Target: putative methyltransferase from a viral metagenome, possibly one domain of the full protein: MLNNVTKESIAKTVESFTTLTNLDSRLKEMRDFVEKHVYGFGERCFYHMWKLVLDELPDSSDLMEIGVYKGQIIALWRLLKPESRIFGISPLSSYAGNDTPSHPDTDYVKHIKDLHNHLKISSDNTYIFNGLSTDQAMYERVKGMSFNVLYIDGCHERWAVEIDFKWYSPLVKVGGYLVVDDASCNLPIPYGMFPGIKDVSDVTDEWYSDNKESFEEIMVVMHNRVFKRIK
Starting binder, a 74-residue minibinder, which serves as the first template: MSEKEKTFKKFKKRARKLTKEYLADLENSDDPDKVLEKFKFRMKSAFLTFIYLAFDKENTPVLGGFENEEDEDD
Every structure and every effect on binding described here is computed, so each is best read as a model's reasonable guess and not as a laboratory measurement.

## Trial 1: S45G

The edit replaces S45, in the binder's second helix, with glycine. In the template, S45 hydrogen-bonds to the target's R85 and lies against R85 and N125, while its backbone hydrogen-bonds to Y127.

The calculation finds no clear change, and the template keeps S45. G45 has no side chain to reach R85 or N125, but its backbone bond to Y127 survives. Elsewhere, binder F41 picks up contact with D62, and the backbone bond from N59 to R141 disappears. The small polar contact at R85 probably adds little here.

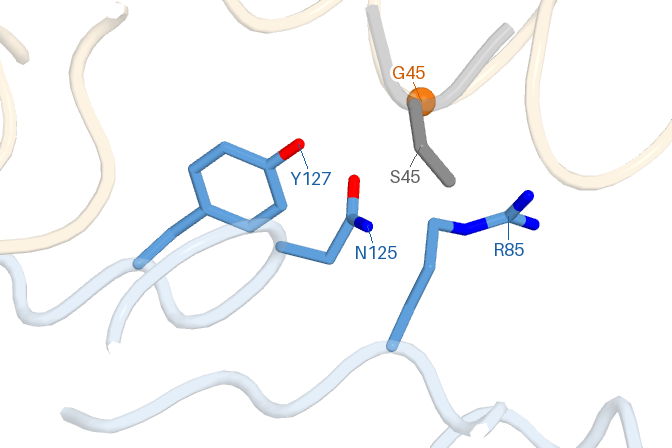
Close-up of S45G, with the old side chain in gray, the new one in orange and target residues R85, N125 and Y127 in blue. Dashes in these pictures mark polar contacts in a single prediction; the description keeps to bonds found in a majority of the models.

## Trial 2: T60V

T60 sits in the binder's short strand. It rests against F129 of the target and hydrogen-bonds to R141. The edit swaps it for valine, which is similar in size but lacks the hydroxyl group.

This candidate ranks higher than the template and is expected to be a stronger binder. V60 becomes part of the template. It keeps the contact with F129 and adds one with Y127, while the hydrogen bond to R141 is gone, as is the one from N59's backbone to the same arginine. A likely reason is that a nonpolar side chain suits these two aromatic residues better than a polar one.

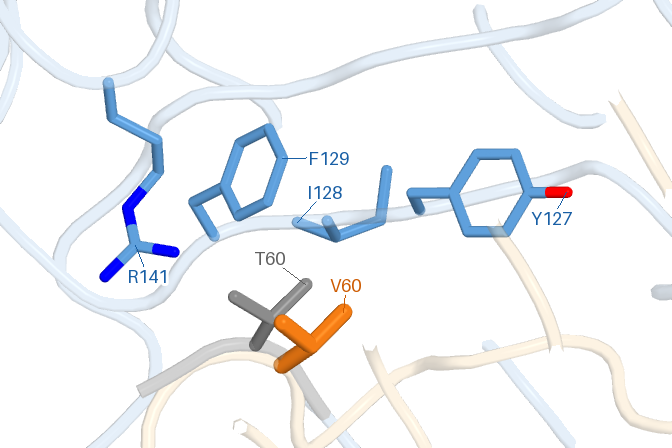
Close-up of T60V with target residues Y127, I128, F129 and R141.

## Trial 3: Y52F

Y52, in the second helix, lies against the target's Y127 and F129. The edit to phenylalanine keeps the aromatic ring and removes only the hydroxyl group.

The modelled interaction gets much weaker, a large drop for so small an edit, and Y52 stays. The new ring still touches Y127 and F129 and even reaches M145. Nearby, L63 gains contact with H116 and I128, and P61 trades V109 for F129. The backbone pairing between binder N59 and target N130 is lost. The missing hydroxyl may matter, but the modelled contacts show no hydrogen bond from it to the target, so they do not fully explain the size of the loss.

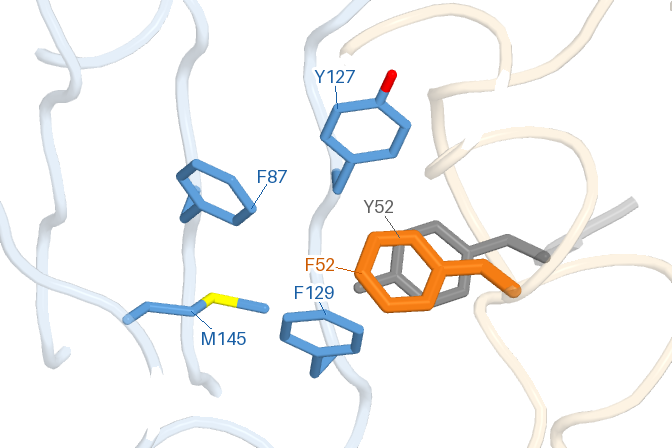
Close-up of Y52F with target residues F87, Y127, F129 and M145.

## Trial 4: P61V

Next to V60 in the strand, P61 touches the target's L92 and V109. The edit puts valine in its place.

The change is computed to be favorable, so V61 joins V60 in the template. V61 holds on to L92 and V109, and its backbone now pairs with that of I128. L63 also gains contact with H116, though V60 loses its contact with Y127. Proline's ring limits backbone hydrogen bonding, so the new pairing is a plausible source of the predicted gain.

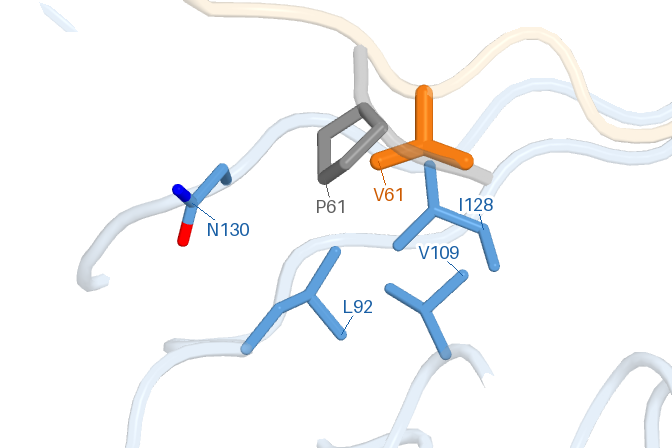
Close-up of P61V with target residues L92, V109, I128 and N130.

## Trial 5: L63Q

L63 lies in the loop after the strand. Its side chain meets I112, K113, H116, S123 and T126 of the target, and its backbone pairs with T126. The edit introduces glutamine, close in size to leucine but polar.

The candidate ranks lower, and L63 is retained. Q63 keeps I112, S123, T126 and the backbone pairing, but loses K113 and H116. The neighboring G64 also loses its backbone pairing with S123, N59 no longer touches R141, and V60 regains Y127. Placing a polar group where leucine made broad nonpolar contact probably costs some of the predicted affinity.

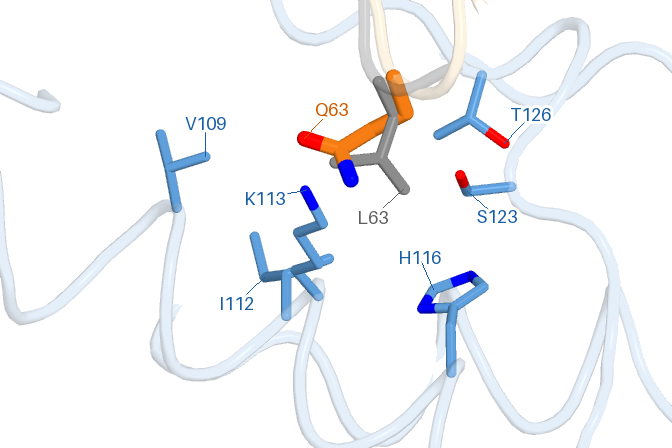
Close-up of L63Q with target residues V109, I112, K113, H116, S123 and T126.

## Trial 6: L63W

The same leucine is edited again, this time to tryptophan, which is nonpolar but much larger. The template still has L63 among I112, K113, H116, S123 and T126, with its backbone paired to T126.

This edit too is disfavored by the calculation, and leucine remains. W63 reaches two further target residues, V109 and I128, yet gives up H116 and the backbone pairing with T126. V60 again touches Y127. The added bulk may be hard to fit without disturbing the loop, so more side-chain contacts do not bring a better prediction.

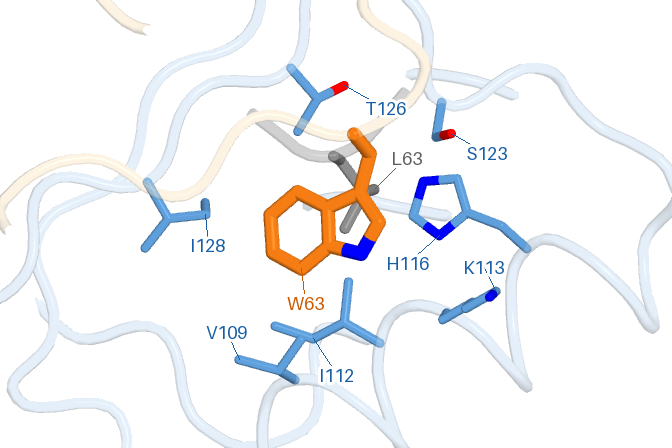
Close-up of L63W with target residues V109, I112, K113, H116, S123, T126 and I128.

## Trial 7: D56Q

D56 is in the loop between the second helix and the strand, where its negative charge forms a salt bridge with the target's R141. Glutamine is longer and carries no charge.

Predicted binding is essentially unchanged, and D56 stays in the template. Q56 makes only marginal contact with R141, while V60 regains Y127. This salt bridge appears to contribute little to the predicted binding.

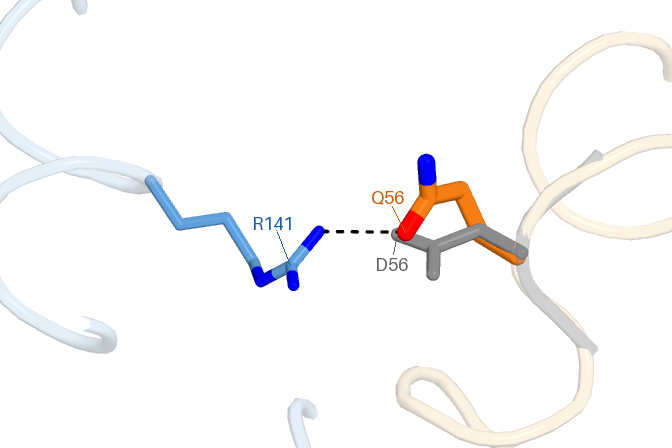
Close-up of D56Q with target residue R141.

## Trial 8: N68K

N68, in the binder's tail, only grazes D124 of the target. The edit to lysine brings a positive charge near that aspartate.

The calculation sees no real difference, so N68 is kept. K68 does form a salt bridge with D124, but binder R14 loses the one it had with the same residue. One charge pair seems to replace the other, which would fit the flat result.

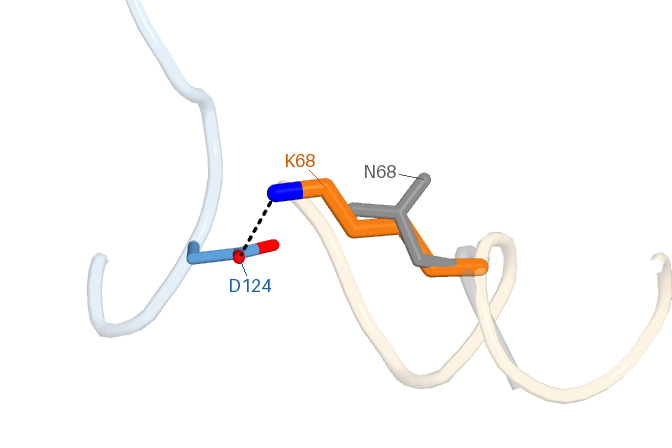
Close-up of N68K with target residue D124.

## Trial 9: R14S

R14, in the first helix, is the residue that forms a salt bridge with D124 in the template. Serine is short and uncharged.

The candidate ranks level with the template, which still carries R14. S14 has no lasting contact with the target. The opposite charges look right on paper, but this pair probably adds little to predicted binding.

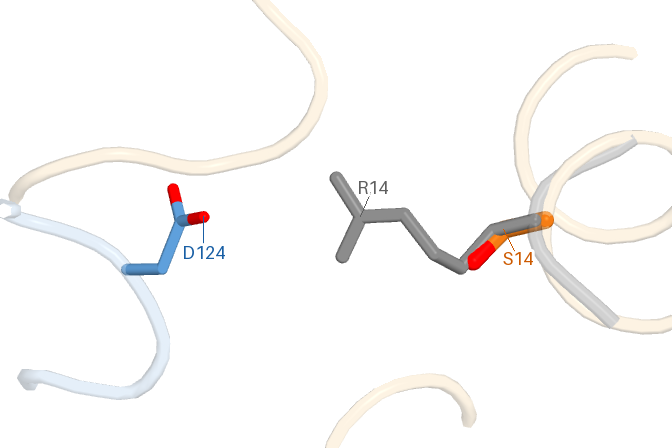
Close-up of R14S with target residue D124.

## Trial 10: N68A

Back in the tail, the edit trims N68 to alanine. The asparagine has only a slight contact with D124 to lose.

Again there is no clear shift in the modelled interaction, and the template does not change. A68 makes no steady contact with the target. With so little contact to begin with, a neutral result is unsurprising.

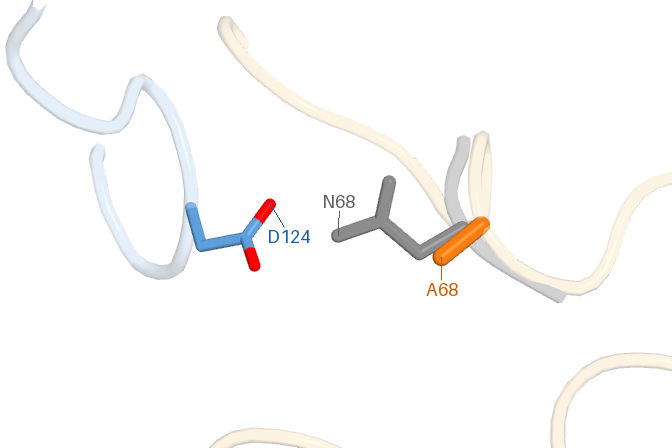
Close-up of N68A with target residue D124.

## Trial 11: K44H

K44, in the second helix, lies against the target's R85 even though both side chains are positively charged. Histidine is a smaller and less strongly basic replacement.

The edit is computed to be neutral, and K44 remains. H44 still touches R85 and now hydrogen-bonds to it. L48 gains contact with R85, while F41's backbone loses its hydrogen bond there. The gain and the loss may offset each other.

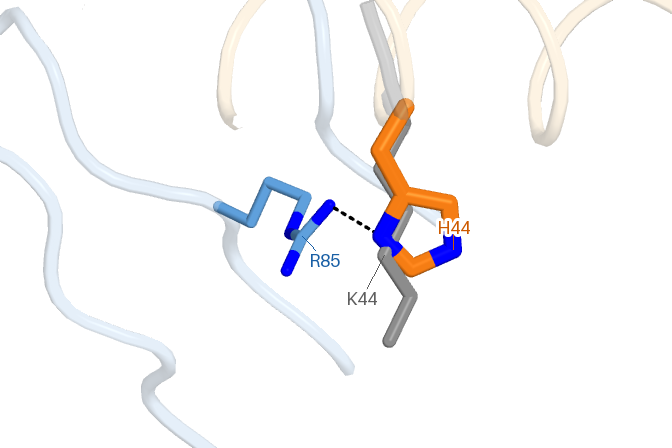
Close-up of K44H with target residue R85.

## Trial 12: K44Q

Glutamine takes the place of K44, removing the positive charge beside R85 but keeping a fairly long polar side chain.

The prediction barely moves, and the template holds. Q44 forms a hydrogen bond with R85 where the lysine had a like charge nearby. Easing that repulsion seems to be worth little here, perhaps because the lysine is already well tolerated.

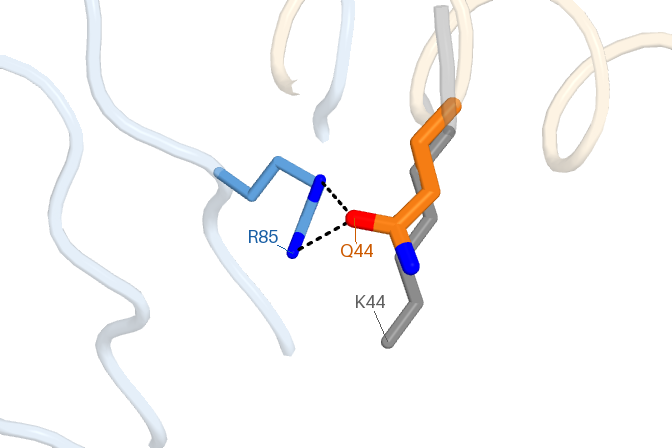
Close-up of K44Q with target residue R85.

## Trial 13: K44N

Asparagine at the same position is also neutral and polar, but shorter than glutamine. The residue it replaces is the same K44 beside R85.

The candidate is expected to bind about as well as the template, which keeps its lysine. N44 makes only slight contact with R85. L48 gains F87 and Y127, while F41 loses its contact with S61 and its backbone bond to R85. These mixed shifts fit a neutral outcome but do not single out a cause.

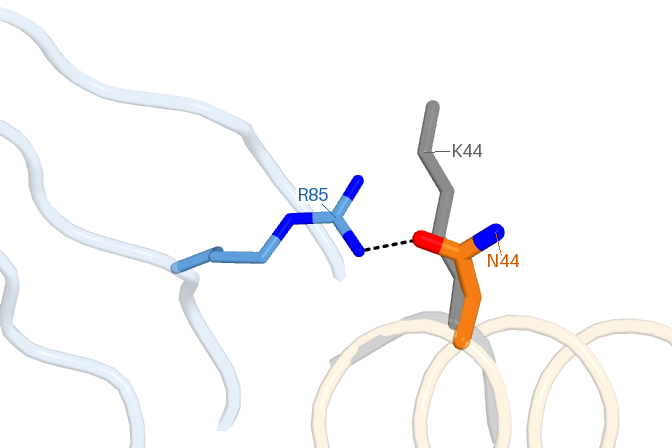
Close-up of K44N with target residue R85.

## Trial 14: F41I

F41, in the second helix, spreads over the target's S60, S61, S84 and R85, and its backbone hydrogen-bonds to R85. Isoleucine is nonpolar too, but smaller and without an aromatic ring.

The modelled interaction gets weaker, and F41 stays in place. I41 touches only S60, and the backbone bond is lost. K44 and the side chain of S45 also lose their contacts with R85, although L48 gains F87 and Y127 and V60 gains Y127. The smaller side chain probably cannot cover the same surface.

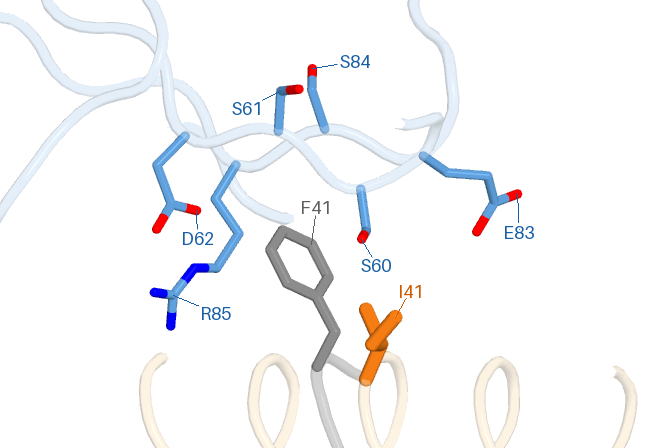
Close-up of F41I with target residues S60, S61, D62, E83, S84 and R85.

## Trial 15: S45G

The edit from the first trial returns, now on a template carrying V60 and V61. S45 has the same contacts as before: a hydrogen bond to R85, contact with R85 and N125, and a backbone bond to Y127.

As before, the calculation shows no clear change, and serine stays. G45 keeps only the backbone bond to Y127, while L48 gains F87. The side chain of S45 appears dispensable in both backgrounds.

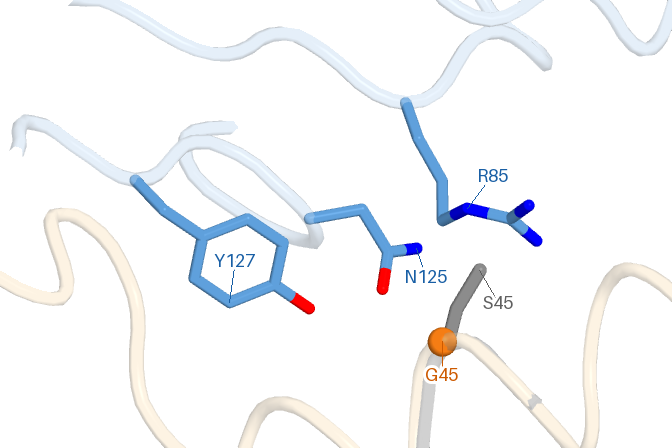
Close-up of S45G with target residues R85, N125 and Y127.

## Where the design ends

The best design overall is the template after trial 4, which differs from the start by T60V/P61V. It is predicted to be a far stronger binder than the starting design: MSEKEKTFKKFKKRARKLTKEYLADLENSDDPDKVLEKFKFRMKSAFLTFIYLAFDKENVVVLGGFENEEDEDD

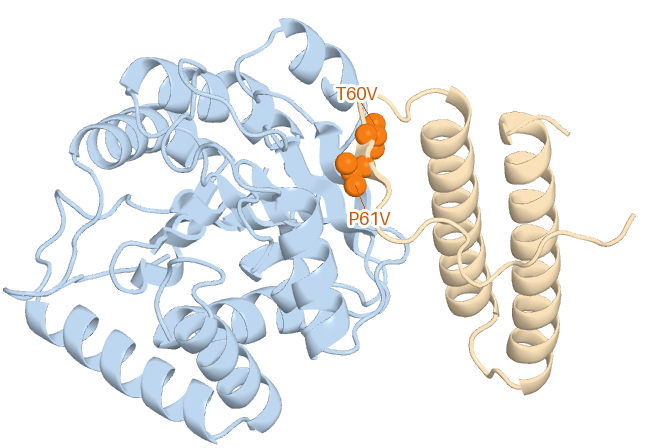
The whole final complex, with the target in pale blue, the binder in pale orange and the side chains that differ from the start as orange spheres.

## What this target wants from a binder

The predictions favor a binder that meets Y127 and F129 with a nonpolar strand and an aromatic helix residue. Position 60 does better with valine than threonine. Position 61 also favors valine over proline, perhaps because its backbone can pair with I128. At position 52, tyrosine should stay: phenylalanine is the only alternative tried, and it is strongly disfavored for reasons the contacts leave open.

Position 63 favors a mid-sized nonpolar side chain. Leucine outranks both polar glutamine and bulky tryptophan. Position 41 favors the broad aromatic ring of phenylalanine over isoleucine.

Positions 14, 44, 45, 56 and 68 are more forgiving. The edits tried there add or remove charges and hydrogen bonds around D124, R85 and R141 with no clear predicted effect, so an extra polar contact at this rim is a poor guide to improvement. These positions were edited one at a time, so losing several of their contacts together could still matter. The things to avoid are shrinking F41, stripping the hydroxyl from Y52, and making position 63 polar or oversized.